Side-chain swaps in a minibinder against UPF0250 protein CKO_02527

The starting design was a 93-residue helical minibinder that lay mainly across the β-strands of its target, UPF0250 protein CKO_02527 from Gammaproteobacteria. All structures and binding effects were computed, and none was measured experimentally.

Target sequence: MKTKLNELLEFPTPFTYKVMGQALPELVDQVVEVVQRHAPGDYSPTVKPSSKGNYHSVSITINATHIEQVETLYEELGNIDIVRMVL

Starting binder sequence: MFNLVLRVFKEMGIKASSQKKELVASRVIEQAEKLVDPNLSEKTKRRLILKKMKDYLRLTALNAEDFFGVKVPKSVDERIKIVDRIMNEAINQ

Folding the sequences together gives this model.
Amino acid sequence: MKTKLNELLEFPTPFTYKVMGQALPELVDQVVEVVQRHAPGDYSPTVKPSSKGNYHSVSITINATHIEQVETLYEELGNIDIVRMVL
Amino acid sequence: MFNLVLRVFKEMGIKASSQKKELVASRVIEQAEKLVDPNLSEKTKRRLILKKMKDYLRLTALNAEDFFGVKVPKSVDERIKIVDRIMNEAINQ
Repeated sequence: MKTKLNELLEFPTPFTYKVMGQALPELVDQVVEVVQRHAPGDYSPTVKPSSKGNYHSVSITINATHIEQVETLYEELGNIDIVRMVL
Repeated sequence: MFNLVLRVFKEMGIKASSQKKELVASRVIEQAEKLVDPNLSEKTKRRLILKKMKDYLRLTALNAEDFFGVKVPKSVDERIKIVDRIMNEAINQ
């Protein structure tokens, strides 16, 4: 990842991931599992269906404490097999 | 590539903050770059990165209001046509 986020963020800060993946019941749980490994906490993600596809968009907000946490989460969320895109 | 994505957002009518548009653009480019073999020629890498960016921008267009947190008056079909036109032009250069 380019380091533009590091230039924009002062920690600690709320940081929201938008995770778009296949519309399967395990999507939210897999997203939360990844997030828990790097930012333990109680999460209530929101899920929205895609307009035209079989995809859901999962929004999950962490209290980010350092740039490496943010970058690792982007990587590991993107490694979920049913995830197509992480914003 | 960064300015190309920002042009796409502008033509779709995305009225989000510059910071939000820049963040989304950076994510589109980074994810596309990760999918392309770094050992390919620069010309081949550019073309493949642009093709993957097109795929991601089509997904962004489908969910633009959620991703940017703003209303987007252009229809999804209009947004997709804008993505395809701009990205195909760039791919063919």

On the binder's second helix, V24, R27 and Q31 together met target Y74, V86 and L87. On the third, Y56, L59, N63 and F67 covered the surface around target M20 and M85, while D66 formed salt bridges with target K18 and K48. The fourth helix reached the target loop at S51 and K52. Each mutant was made from, and compared with, the best design so far, called the baseline.

The D77Y swap replaced a fourth-helix aspartate that formed a salt bridge with target K52. It did not move predicted binding, and the baseline stood. The tyrosine found no steady partner, which suggested that this peripheral charge pair contributed little.

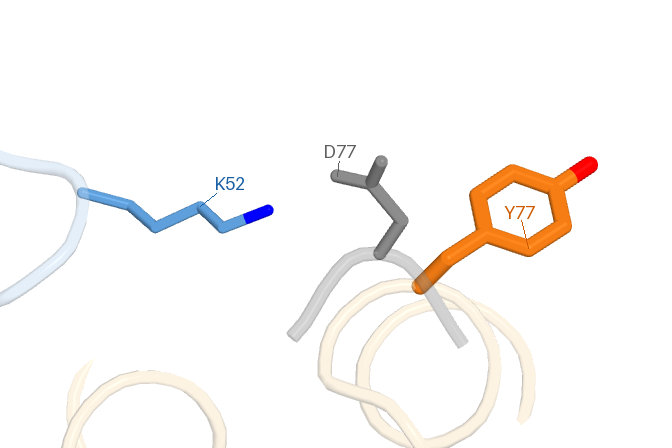
Binder swap D77Y near target K52, with the old side chain in gray, the new one in orange and the target in blue. Here and below, any dashes link polar atoms that lie close in one sampled model; the text counts only contacts that most of the models share.

N63F replaced a third-helix asparagine resting against target M20 and S50. For this mutant, predicted binding strength grew, and it became the baseline. The phenylalanine kept both partners and added target P49, Y55, H56 and S57. The broad ring probably filled space that the smaller, polar amide had left open, outweighing a few losses elsewhere, including a backbone hydrogen bond from binder L62 to target S51.

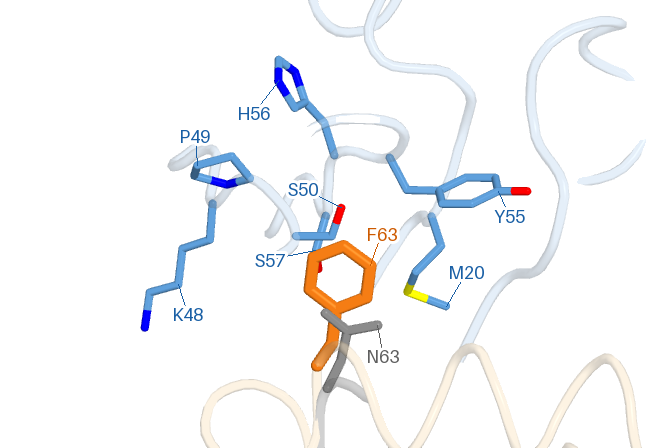
Binder swap N63F among target M20, P49, S50, Y55, H56 and S57.

Q31L and Y56L together replaced a glutamine hydrogen-bonded to the backbone of target V86 and a tyrosine lying against target M85. Following these swaps, the complex was predicted to be less stable, and neither was kept. Both leucines touched target M85, but a leucine side chain cannot form the glutamine's hydrogen bond. That loss was a plausible cause, although the two swaps were not tested separately.

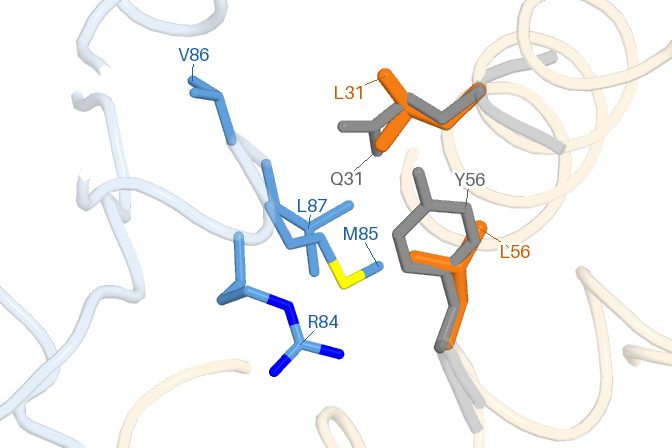
Binder swaps Q31L and Y56L beside target R84, M85, V86 and L87.

L23F changed a second-helix leucine that had no steady contact with the target. Predicted binding improved greatly, and the mutant became the baseline. The phenylalanine reached target L5 and L87, so its longer, flat side chain probably covered a nonpolar patch that leucine had failed to engage.

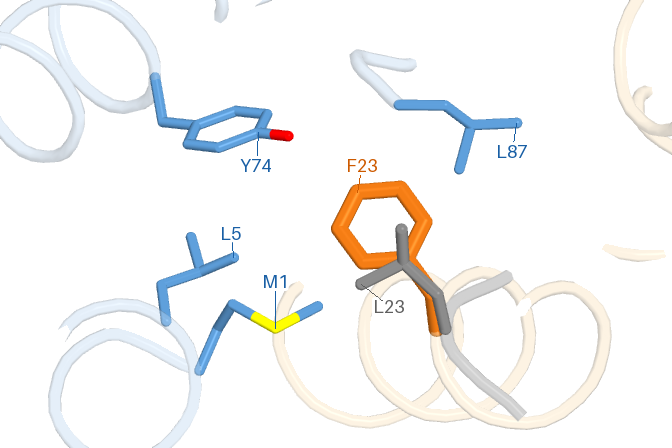
Binder swap L23F with target M1, L5, Y74 and L87.

V28A shortened a second-helix valine that, in this baseline, leaned on target M85. Set against the baseline, the mutant was indistinguishable in predicted binding and was not adopted. Alanine only grazed M85, and binder F67 lost contact with target K18. Neither contact appeared essential.

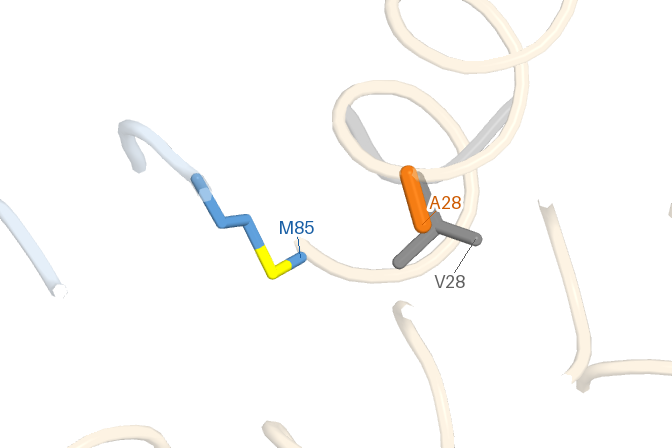
Binder swap V28A next to target M85.

F23H and E30I were made together. The phenylalanine had touched target L5 and L87, while the glutamate had lain against target M1 and hydrogen-bonded to its backbone. The pair improved predicted binding, and both swaps entered the baseline. Isoleucine stayed against M1 without the hydrogen bond, and histidine only brushed target Y74 and L87 in this model. These sparser contacts did not explain the gain, and neither swap could be credited alone.

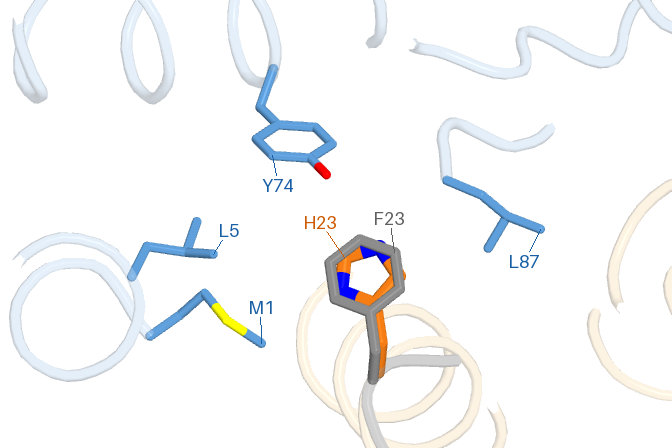
Binder swap F23H with target M1, L5, Y74 and L87.

H23L returned leucine to the site where histidine lightly touched target Y74 and L87. For this mutant, predicted binding strength shrank sharply, so histidine stayed. Leucine again made no lasting contact. Together with the phenylalanine result, this suggested that a flat ring suited the site better than a branched aliphatic chain, and that hydrophobicity alone was insufficient.

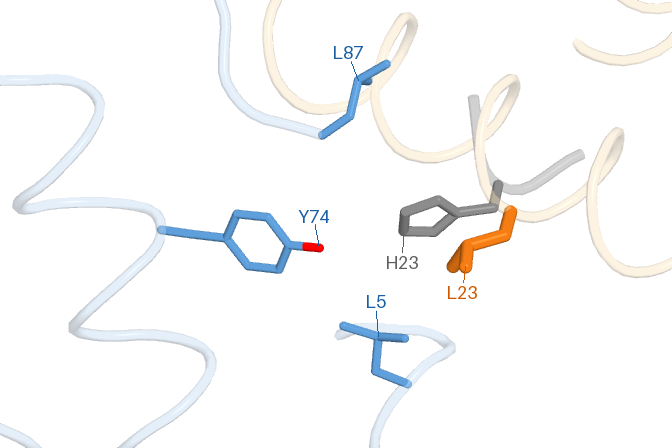
Binder swap H23L near target L5, Y74 and L87.

F67V removed a third-helix ring that contacted target K18, M20 and L87. Following the swap, the modelled complex was more stable, and the mutant became the baseline. Valine retained only the L87 contact, so added packing could not account for the gain. The smaller side chain may have eased crowding near binder F63, one helical turn away.

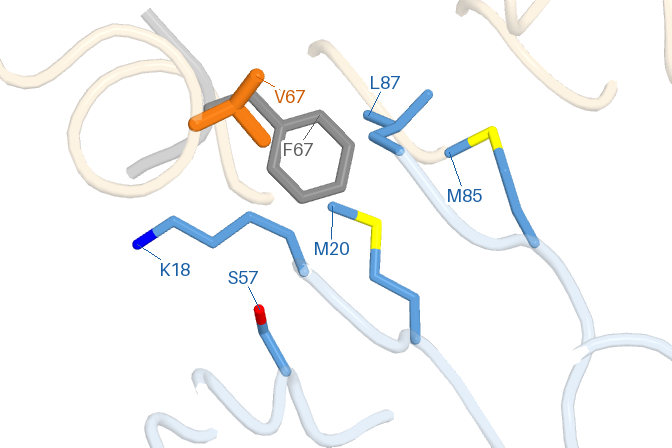
Binder swap F67V among target K18, M20, S57, M85 and L87.

Q19R and L59F jointly replaced a second-helix glutamine that grazed target L8 and a third-helix leucine seated against target M20, Y55 and M85. Predicted binding deteriorated, and both were dropped. Arginine had no steady partner, while phenylalanine kept Y55 but traded both methionines for target R84. Binder L62 also lost contact with target S50 and Y55. The ring may have fitted poorly, although a cost from the arginine could not be excluded.

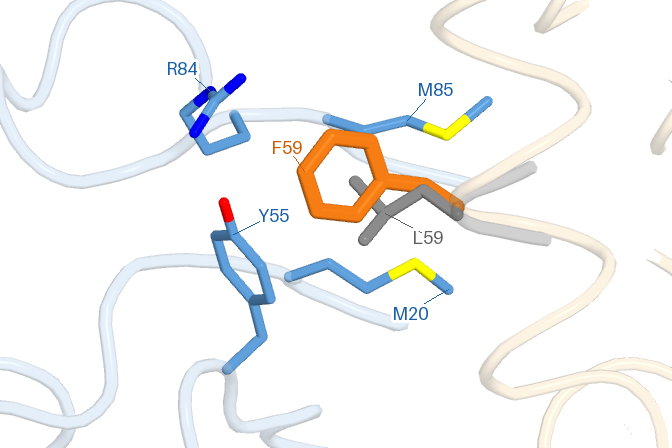
Binder swap L59F with target M20, Y55, R84 and M85.

D66K reversed the charge of the third-helix aspartate that paired with target K18 and K48 and hydrogen-bonded to target S57. Compared with the baseline, its predicted binding was far inferior, and aspartate was retained. Lysine kept the backbone hydrogen bond with K18, still touched K48 and gained a hydrogen bond to target T46, but both salt bridges and the S57 bond disappeared. A positive charge beside two target lysines probably turned attraction into repulsion.

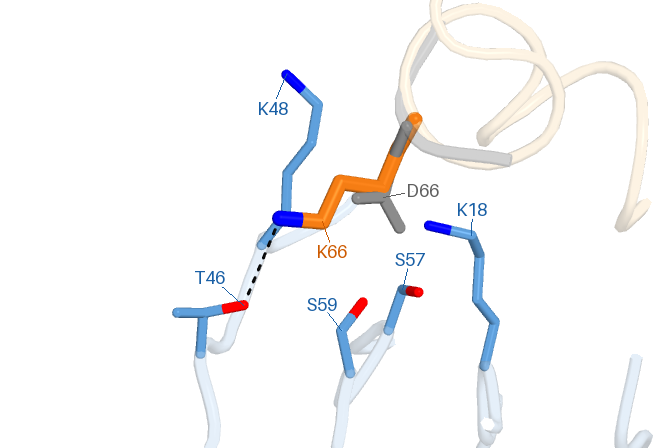
Binder swap D66K among target K18, T46, K48, S57 and S59.

F63Y added a hydroxyl to the ring lodged among target M20, P49, S50, Y55, H56 and S57. It impaired predicted binding and was not kept. Tyrosine preserved most of the packing and hydrogen-bonded to the backbone of target K48, S50 and Y55, but binder D66 lost its hydrogen bonds with target K18 and S57. The new bonds may not have repaid that disturbance and the cost of stripping water from the hydroxyl.

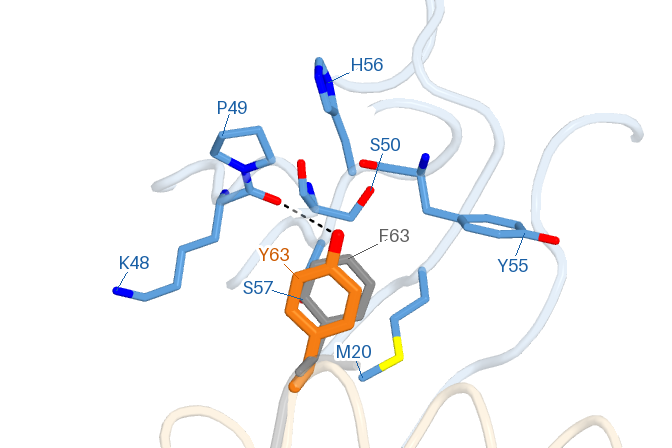
Binder swap F63Y among target M20, K48, P49, S50, Y55, H56 and S57.

F2Y altered a first-helix phenylalanine that rested on target M1. For this mutant, predicted binding strength persisted at about the same level, leaving the baseline unchanged. Tyrosine made no steady contact, suggesting that this touch on the target's N-terminus mattered little.

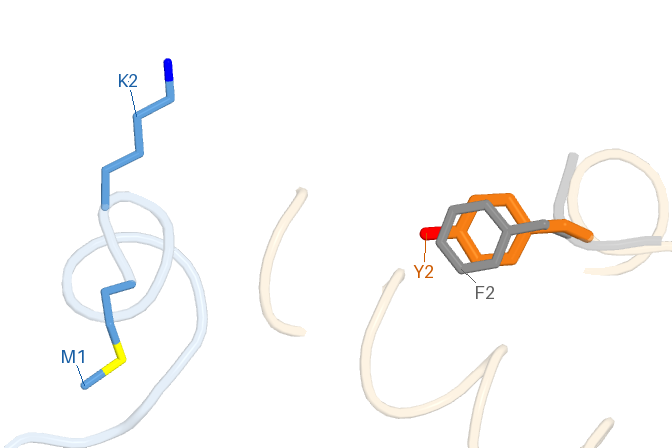
Binder swap F2Y beside target M1 and K2.

F2I put a branched side chain in place of the same ring on target M1. Following the swap, the complex was predicted to be about equally stable, and phenylalanine remained. Isoleucine only skimmed M1, while binder Q19 gained contact with target L8. This again pointed to a tolerant position at the edge of the interface.

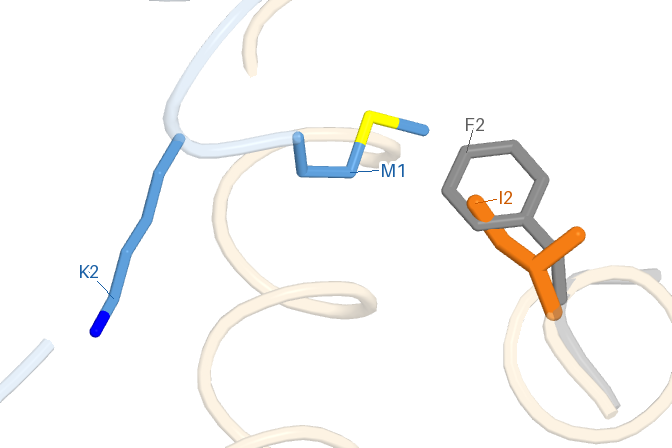
Binder swap F2I beside target M1 and K2.

L62N replaced a third-helix leucine lying against target S50 and Y55. Predicted binding held steady, and the swap was not carried forward. Asparagine kept S50, gave up Y55 and formed hydrogen bonds with target S51, including its backbone. The polar contacts may have roughly offset the lost packing.

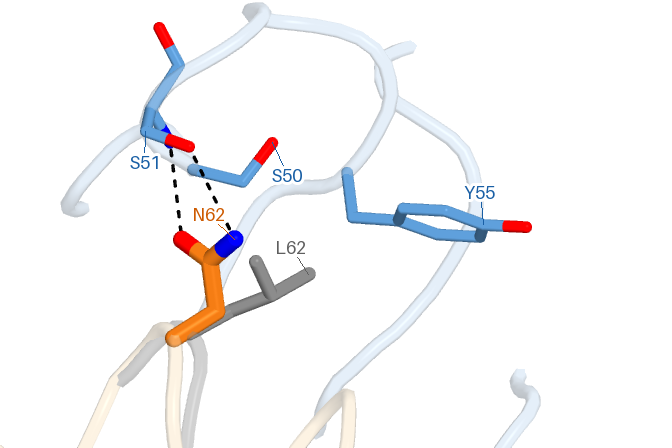
Binder swap L62N with target S50, S51 and Y55.

F63I exchanged the ring that spanned target M20, P49, S50, Y55, H56 and S57 for a smaller aliphatic group. Set against the baseline, the mutant was inferior in predicted binding and was discarded. Isoleucine reached only M20, S50 and S57. Like the original asparagine, it appeared too small to fill the site.

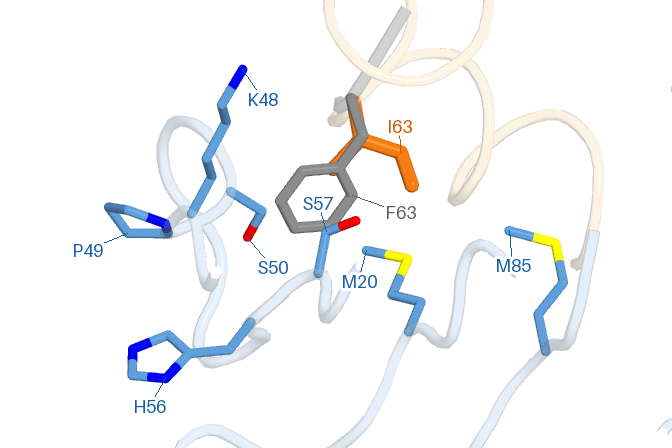
Binder swap F63I among target M20, P49, S50, H56 and S57.

Y56I and L59W changed two third-helix residues that both touched target M85, with the leucine also meeting target M20 and Y55. The pair impaired predicted binding, and the baseline stood. Those contacts survived and tryptophan added target R84, but contacts along the second helix were rearranged. Binder H23 lost a hydrogen bond it made to target Y74 in this baseline, binder V24 left target L87, and binder R27 gained target F15 and T16. The bulky indole may have shifted the binder's seating, though its effect was not isolated.

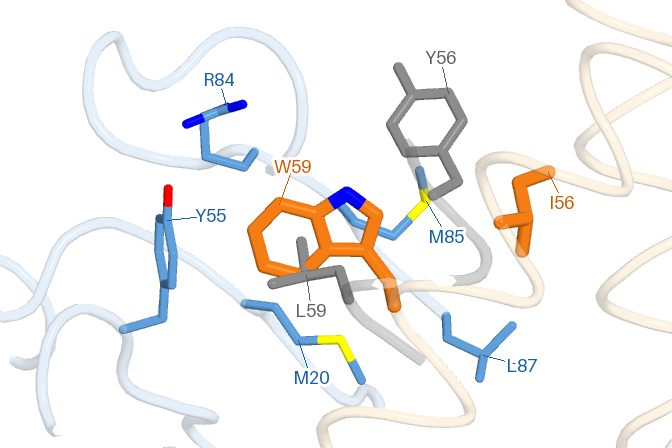
Binder swaps Y56I and L59W with target M20, Y55, R84, M85 and L87.

S26D and L35D placed aspartates at two second-helix positions with no steady target contact. For this mutant, predicted binding strength was essentially unchanged, and neither swap was adopted. Binder D26 just reached target M1 and binder D35 found no target partner, so both charges probably lay outside the main interface.

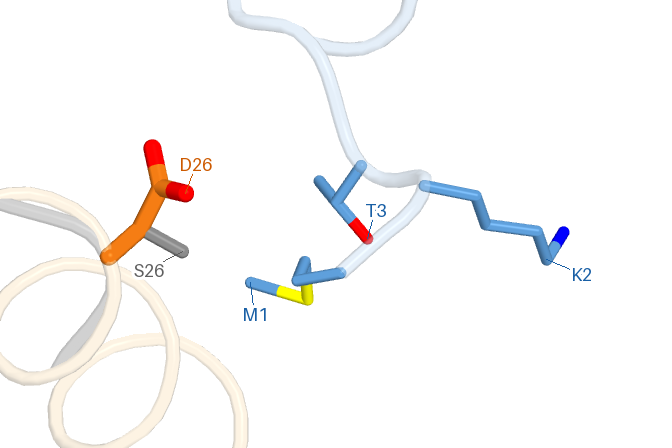
Binder swap S26D near target M1, K2 and T3.

The best design was therefore the baseline established by F67V, which differed from the start by L23H, E30I, N63F and F67V. Its predicted binding was far better than that of the starting design, and its interface was modelled with confidence.

Final binder sequence: MFNLVLRVFKEMGIKASSQKKEHVASRVIIQAEKLVDPNLSEKTKRRLILKKMKDYLRLTALFAEDVFGVKVPKSVDERIKIVDRIMNEAINQ

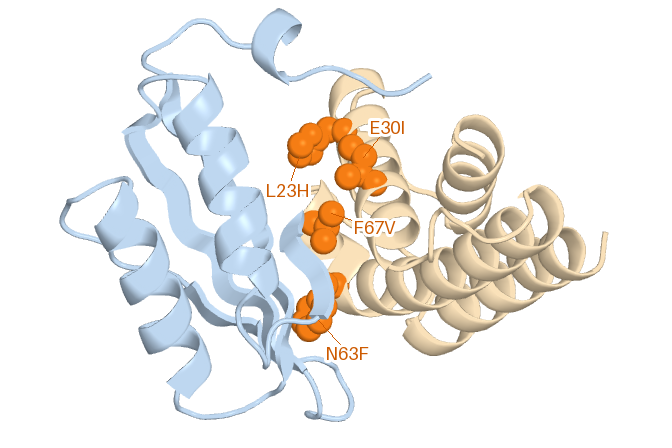
The whole final complex, with the target in pale blue, the binder in pale orange and the side chains that differ from the start as orange spheres.

Overall, the predictions favored an acidic side chain at binder position 66, facing target K18 and K48, and a phenylalanine at 63, filling the site around target M20, P49 and Y55. They also favored a ring at binder position 23, where the final histidine touched target L5 and hydrogen-bonded to target Y74, and a compact valine at 67 against target L87. Paired swaps gave less direct support for keeping binder Q31, which bonded to the backbone of target V86, and binder Y56 and L59 over target M85. Binder positions 2, 26, 28, 35, 62 and 77 tolerated the swaps tried. The predictions argued most strongly against a positive charge at 66 or leucine at 23, plainly against tyrosine or isoleucine at 63, and tentatively against large aromatic side chains at 59.